The target is the preprotein translocase subunit SecB from Bifidobacterium pseudolongum. The site is a surface formed mostly by β-strands, bordered by a loop and by the chain's C-terminal stretch. The binder is an 82-residue minibinder that faces it with three helices.

Target sequence: MTIEELLNHTRLTNLRMQYEREGMLPFIGSIVPEAEDMELDQAQWKVAAGITDEELNFISGIRLRSDNAFYEVHYSIDYALEGCPAAEVGDELICEFFSRVAFFAVYPYFRASISQQAARIEEPAPLLPIVKAGDVSFNSMNIVRADTGHDSEQSEE

Starting binder sequence: SRERAERTLRRILRLAQEALERGDDDEFLALLMFYLAEASRKFDSSRYRDHYQRVISAMWDDEGDRTEVAREIYREIRRELR

The predicted pose of the binder on its target:
């Protein structure tokens, strides 16, 4: 199955902020001790995906440290999977779909959220780059499969 | 449908129990996170949403307390299902 085929079988159903946390250094270190060890102005990303017979869901989060502040925000983005067996959507395709489709849908929300967080603590907004196709790739992520076809995949070809 | 959603949720819990028994903490955490996301949407429960936020915040902890937080929430869910 190709990314173009998966696009034809997916429909965005939900995009929601799930969790956010921001704070000034060193004070935030009482809650997030590792914040002081983070590289300045380097976005750290974590992504997990889940697939069922009916849905393809992603949770992604960013952590970012500036000179004086720490920012963290998580979004979920959910797709209905229609007219396509989940067993045909392999893990590599799920990673490609996030990298080329879902990330671009959610990235502006990350940028807006971090700007709002910075405003709340009266800090300059960190500059997140404009992201183009091919600039970011998630070649691996934690993927959980709860589709009915999963049990039979390991006995084939 | 409601019945299909319930079957999916039961399957996720079974997979989570198997991951827990294997000591696969990363898979267990991901399965629990996925369960809570589905349950909060299907049942519109603020309690599942609260649990979800606790588990998702543990995503960043590669060691430490993330497994214990997840195990505590999992035990609570199992008690509620009895």
């Amino acid at each position: 199955m190709t990314i173009e085929e998966l696009l034809n079988h997916t429909r965005l159903t939900n995009l929601r902020m799930q969790y956010e946390r921001e704070g000034m250094l060193p004070f935030i270190g009482s809650i997030v001790p590792e914040a002081e060890d983070m590289e300045l102005d380097q976005a750290q990303w974590k992504v997990a995906a889940g697939i069922t017979d009916e849905e393809l869901n992603f949770i992604s989060g960013i952590r970012l440290r500036s000179d004086n502040a720490f920012y963290e925000v998580h979004y979920s983005i959910d797709y209905a999977l229609e007219g396509c067996p989940a067993a045909e959507v392999g893990d590599e395709l799920i990673c490609e779909f996030f990298s080329r489709v879902a990330f671009f849908a959610v990235y502006p929300y990350f940028r807006a959220s971090i700007s709002q967080q910075a405003a709340r603590i009266e800090e300059p907004a960190p500059l997140l780059p404009i992201v183009k196709a091919g600039d970011v790739s998630f070649n691996s992520m934690n993927i959980v499969r709860a589709d009915t076809g999963h049990d039979s995949e390991q006995s084939e070809e | 449908s409601r019945e299909r959603a319930e079957r999916t949720l039961r399957r996720i819990l079974r997979l989570a129990q198997e991951a827990l028994e294997r000591g696969d903490d990363d898979e267990f955490l991901a399965l629990l996170m996925f369960y809570l996301a589905e349950a909060s949407r299907k049942f519109d429960s603020s309690r599942y949403r609260d649990h979800y936020q606790r588990v998702i915040s543990a995503m960043w902890d590669d060691e430490g307390d993330r497994t214990e937080v997840a195990r505590e929430i999992y035990r609570e869910i199992r008690r509620e299902l009895r």

All structures here are computer models, and the effects on binding are predicted from them rather than measured. Every substitution is in the binder, and each variant is built on and compared with the reference, the best design up to that point.

M59->F, in helix 3, is expected to reduce affinity sharply. The methionine rests against target K46, whereas the phenylalanine variant cannot be placed reliably on the target. A flexible, unbranched chain may fit beside the lysine in a way that a rigid ring cannot. M59 stays.

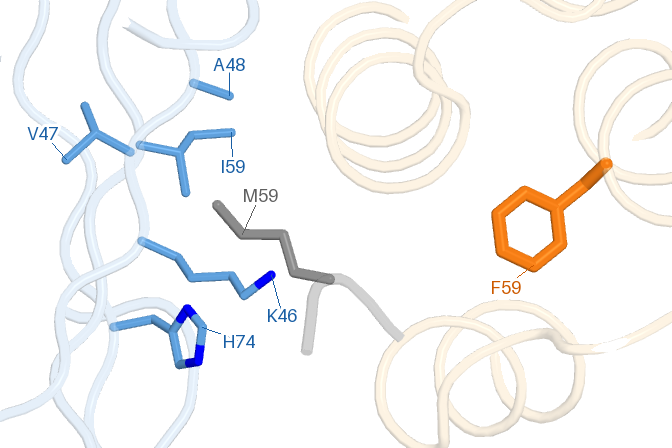
M59->F laid onto the reference pose near target K46, V47 and I59, with the old side chain in gray, the new one in orange and target residues in blue. The close-ups each come from a single predicted structure, whose polar contacts are dashed; the text follows the consensus of the predictions, so the two can differ.

R41->V, in helix 2, ranks far lower. The arginine forms salt bridges with target E55 and D78, and without it no dependable binding mode emerges. Valine is short and uncharged, so it probably leaves those carboxylates without a partner. The arginine is retained.

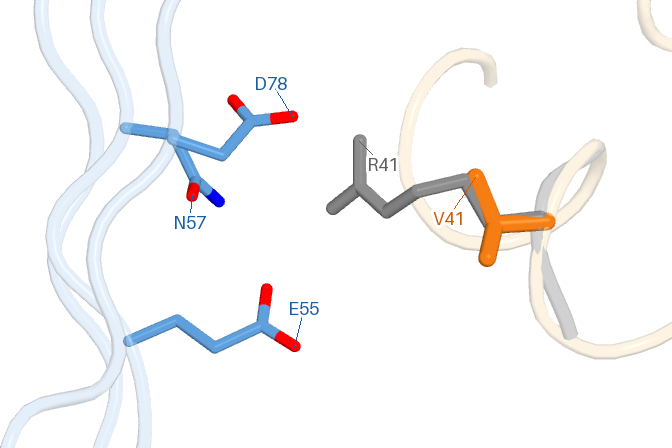
R41->V superimposed on the reference pose, with target E55, N57 and D78.

With A30->E, also in helix 2, a large reduction in affinity is expected. The alanine only grazes target N142 and V144, yet replacing it leaves the complex without a trustworthy model. One plausible cause is the cost of confining a negative charge beside the nonpolar V144. The starting design remains the reference.

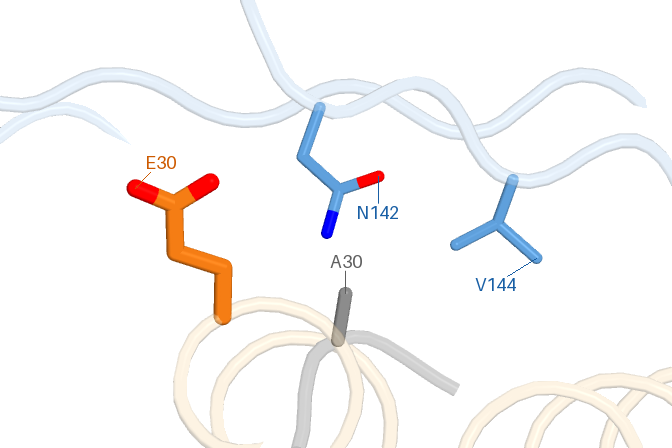
A30->E beside target N142 and V144.

R11->F, in helix 1, also ranks much lower. The arginine lies against target A146, and the phenylalanine variant has no well-defined position on the target. This part of the target's C-terminal stretch is rich in acidic residues, which may suit a long, positive side chain better than an aromatic ring. The substitution is dropped.

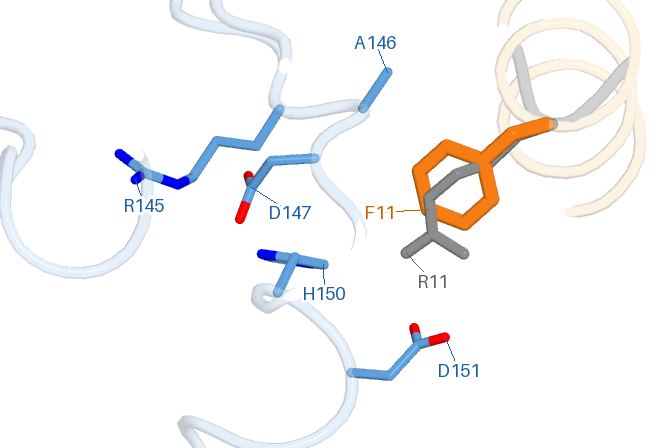
R11->F placed on the reference pose, with target R145, A146, D147, H150 and D151.

L15->V, one turn further along helix 1, is expected to enhance affinity. Valine preserves the leucine's contact with target A146 and adds one with H150. Binder E27 and A30 now lean on target V144, although binder W60 loses touch with target G61 and binder R41 approaches the similarly charged target R16. The smaller side chain may let the binder settle closer to the C-terminal stretch. This variant becomes the reference.

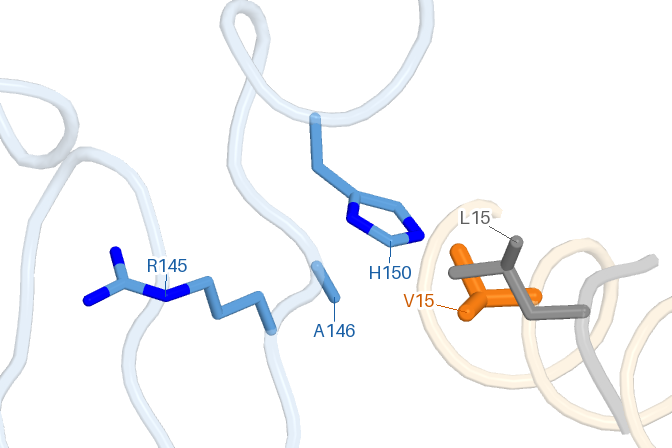
L15->V next to target R145, A146 and H150.

The charge-preserving R11->K ranks lower. In the reference, the arginine contacts target A146 and D147. Lysine keeps A146, trades D147 for D151 and forms a salt bridge with target D53, so the contacts alone do not explain the decline. Since phenylalanine also fares poorly, the position may depend on arginine's combination of reach, charge and a broad guanidinium group. R11 is kept.

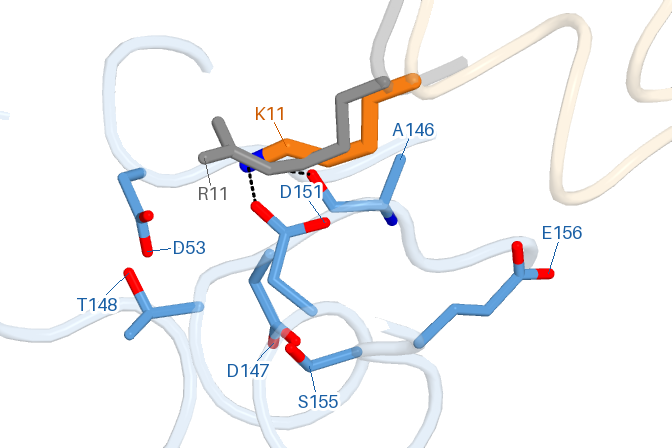
R11->K among target D53, A146, D147 and D151.

Y52->F, in helix 3, ranks higher. The ring still sits against target Q18 and I59 and now also meets Y19, while binder R41 picks up a contact with target N14. The tyrosine hydroxyl has no evident hydrogen bond to the target, so removing it plausibly spares the cost of burying a polar group. F52 joins V15 in the reference.

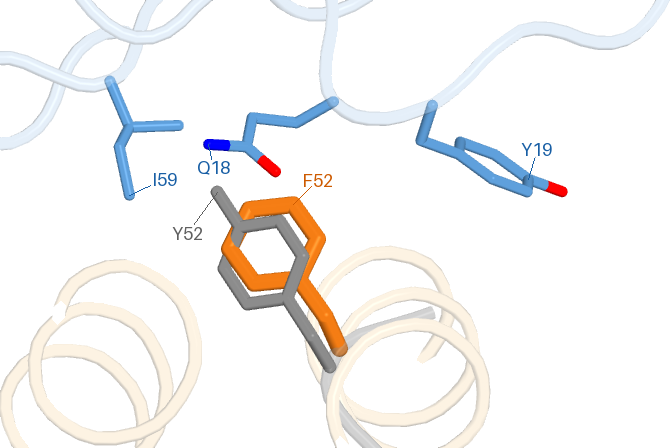
Y52->F with target Q18, Y19 and I59.

D62->E, in the loop after helix 3, leaves predicted affinity essentially unchanged. The aspartate has no consistent partner on the target, and the longer glutamate just brushes target K46. Opposite charges meeting so loosely at the edge of an interface probably contribute little. The reference keeps D62.

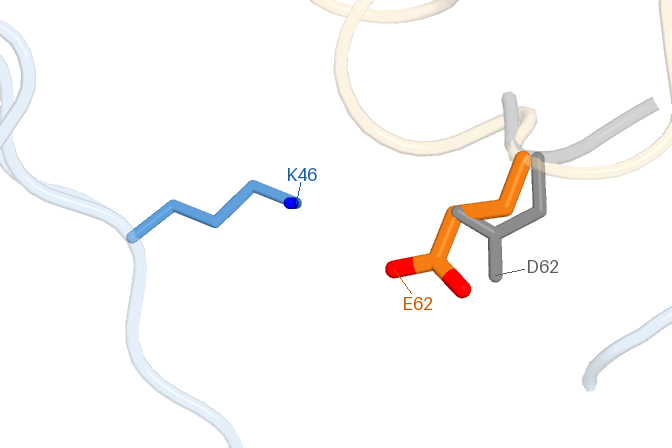
D62->E near target K46.

A37->L, in helix 2, is expected to enhance affinity. Alanine hardly reaches target Q18 and I59, but leucine makes full contact with both and extends to S76. Elsewhere, binder R49 gains a hydrogen bond to target Q18 and binder M59 regains its contact with target K46, while binder R41 leaves target N14. Leucine likely fills an underused space above the strands, and it is carried forward.

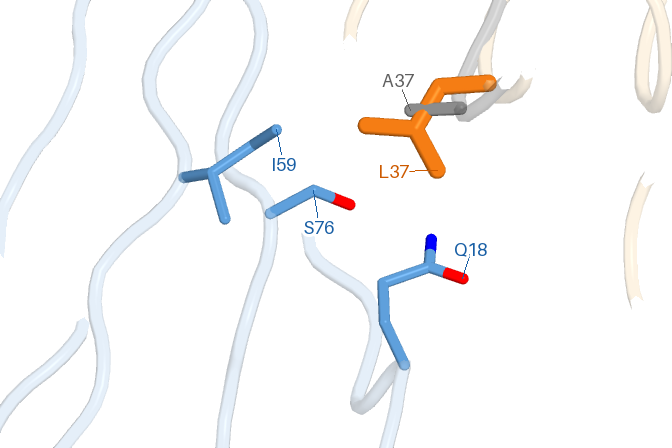
A37->L facing target Q18, I59 and S76.

Together, R41->I and F52->P rank far lower, and the pair yields no reliable complex. The first removes the salt bridges to target E55 and D78. The second takes the ring away from target Q18 and I59 and puts a proline into helix 3, where it may distort the backbone. Their effects cannot be separated, though the earlier valine result suggests that losing R41 could be enough. Neither is adopted.

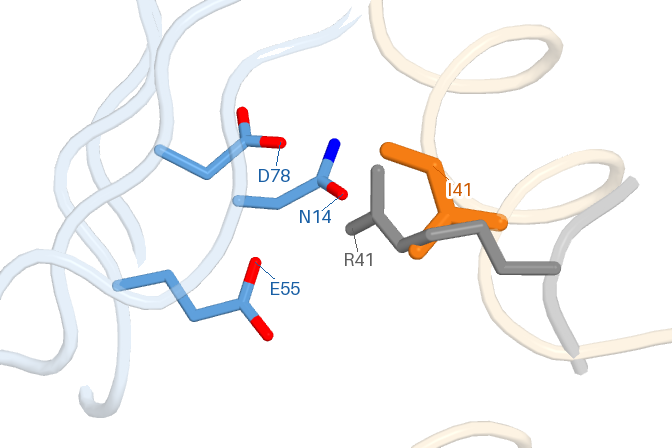
R41->I overlaid on the reference pose, with target N14, E55 and D78.

Combining V15->D with F34->E is expected to reduce affinity greatly. Binder V15 touches target A146, and binder F34, in helix 2, covers a broad patch comprising target A48, A49, G50, N57, F58, I59 and V144. With carboxylates at both positions, the binder's placement becomes uncertain. Burying charge against these largely nonpolar surfaces is a likely cause, but the blame cannot be assigned to either substitution. The reference is unchanged.

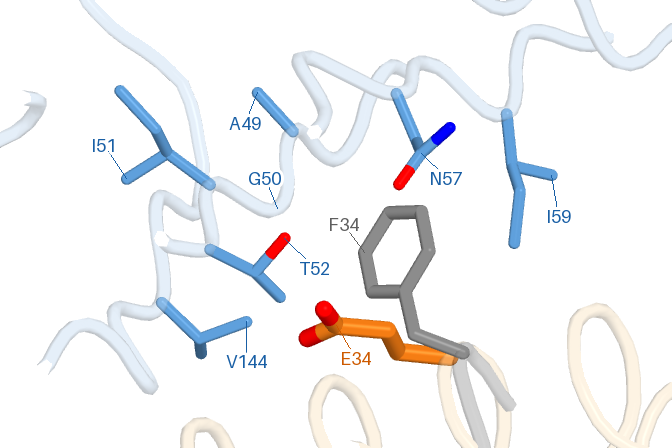
F34->E laid onto the reference pose, with target A49, G50, N57, I59 and V144.

T8->H, in helix 1, ranks lower. Threonine fits against T52 in the target's loop, while histidine makes only glancing contact with it. Other interactions go too: binder R4 no longer nestles against target E54, binder R11 leaves target D147, and binder D26 loses a backbone hydrogen bond with target N142. The bulkier ring may nudge the helix away from the surface. T8 stays.

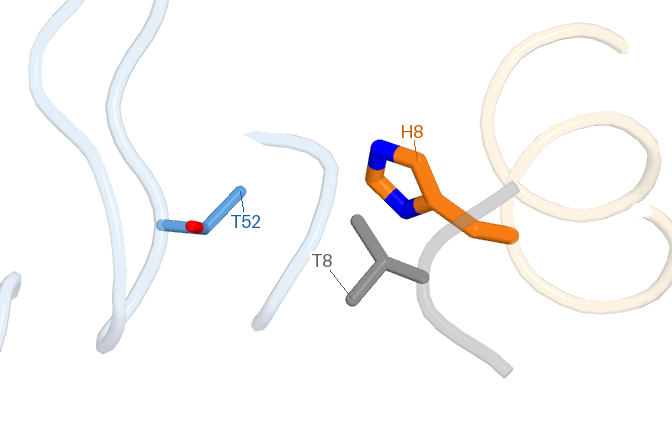
T8->H beside target T52.

A steep reduction in affinity is expected for W60->M, at the end of helix 3. Tryptophan lies against target Q44, W45, K46, G61, I62, R63 and H74 and makes hydrogen bonds with E72 and H74. The methionine variant finds no convincing orientation. Although hydrophobic, methionine offers neither the wide, flat indole nor its hydrogen-bond donor, and both may matter. The tryptophan is retained.

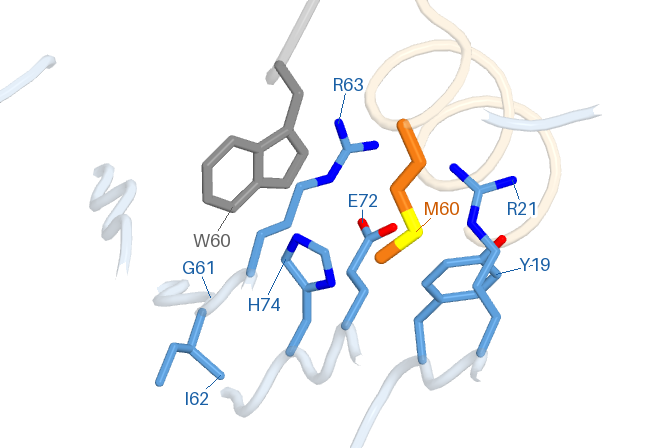
W60->M superimposed on the reference pose, with target G61, I62, R63, E72 and H74.

F34->Q ranks far below the reference. The phenylalanine spans the patch around target A49, G50, I59 and V144, and with glutamine the complex cannot be modelled with confidence. Because glutamine is neutral, charge is not needed to upset this position. The small target residues here probably form a shallow floor that suits a large nonpolar ring. F34 remains.

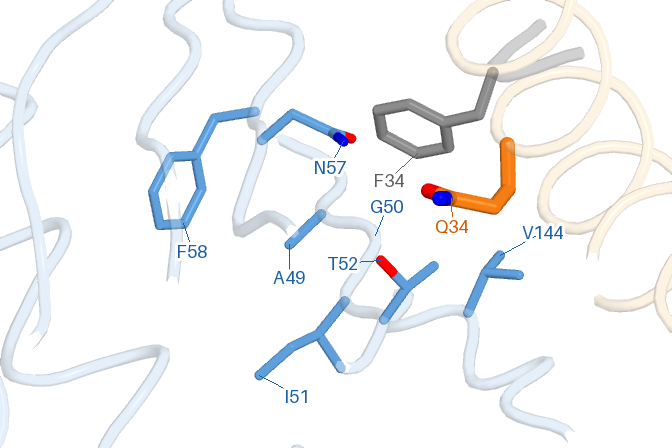
F34->Q with target A49, G50, N57, F58 and V144.

W60->T paired with D62->Y is expected to reduce affinity severely. Binder D62 has no regular target contact to lose, but threonine is much too small to cover the tryptophan's site around target R63, E72 and H74, and no dependable arrangement results. The methionine variant makes the loss of W60 the likelier cause, while the tyrosine's own effect is unknown. Both are discarded.

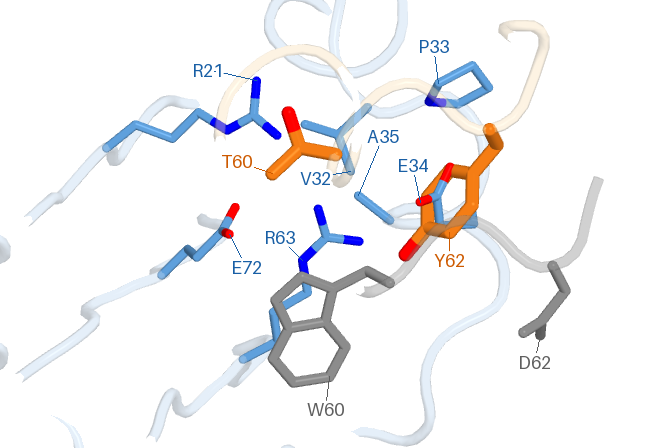
W60->T and D62->Y placed on the reference pose, with target R21, E34, R63 and E72.

The neighboring helix 2 substitutions A30->Y and L31->A together rank higher. Both original residues contact target V144. The new tyrosine reaches target A48 and N142 instead, and the alanine at 31 maintains the V144 contact. Binder K42 regains a salt bridge with target E55, while binder D26 loses its backbone hydrogen bond with target N142. Trimming one side chain may make room for the other, but neither is tested alone. Tyrosine's fit here suggests that the trouble with glutamate at 30 is charge rather than size. Both substitutions enter the reference.

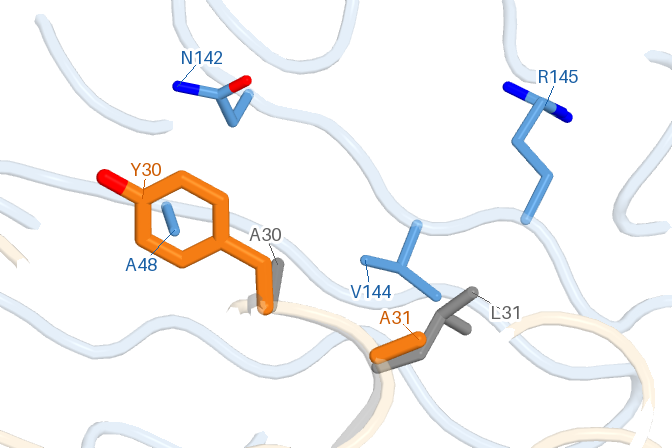
A30->Y and L31->A with target A48, N142, V144 and R145.

E18->A in helix 1 with E38->L in helix 2 ranks about level with the reference. Binder E18 only skims target Q154, and alanine has no lasting contact. Leucine removes the like-charge pairing of binder E38 with target E55 but makes only faint contact with target T52, E55 and N57, and binder I12 loses its contact with target T52. Any relief of repulsion may be small or offset by these losses. The pair is not carried forward.

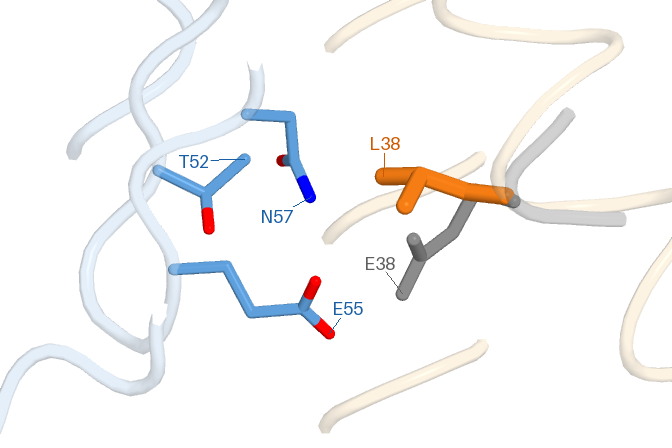
E38->L near target T52, E55 and N57.

The best design overall carries L15->V, A30->Y, L31->A, A37->L and Y52->F. It ranks far higher than the starting design, and its interface is predicted with confidence.

Final binder sequence: SRERAERTLRRILRVAQEALERGDDDEFLYALMFYLLEASRKFDSSRYRDHFQRVISAMWDDEGDRTEVAREIYREIRRELR

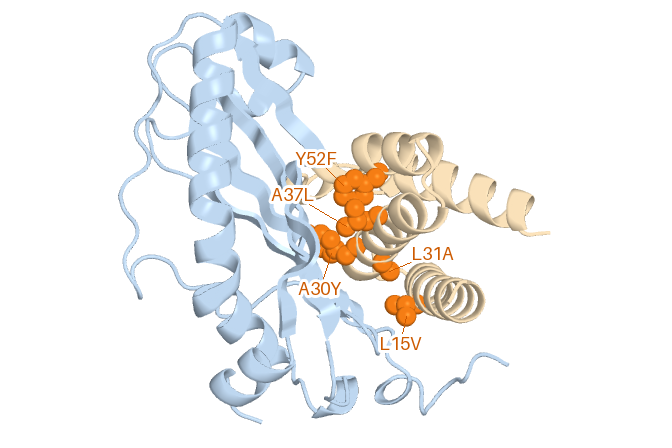
The whole final complex, with the target in pale blue, the binder in pale orange and the side chains that differ from the start as orange spheres.

For this target, the predictions favor a binder built around two aromatic anchors and a charged one. Binder W60 supplies a large ring that can also hydrogen-bond near target E72 and H74, binder F34 covers the flat patch at target A48 to G50, and binder R41 pairs with target E55 and D78. Around target I59 and Q18, the models prefer nonpolar side chains that fill the space, with leucine at binder position 37 and phenylalanine at 52. Next to target K46, they prefer flexible methionine to a ring at binder position 59.

Along the target's loop and C-terminal stretch, the favored binder residues are compact at 8 and 15 (threonine and valine), arginine at 11, and tyrosine at 30 paired with alanine at 31. The changes to avoid, by these predictions, are shrinking W60, making position 34 polar, removing the charge at 41, placing an acid at 30 and replacing R11, even with lysine. Peripheral changes such as D62->E, or E18->A with E38->L, are expected to offer little.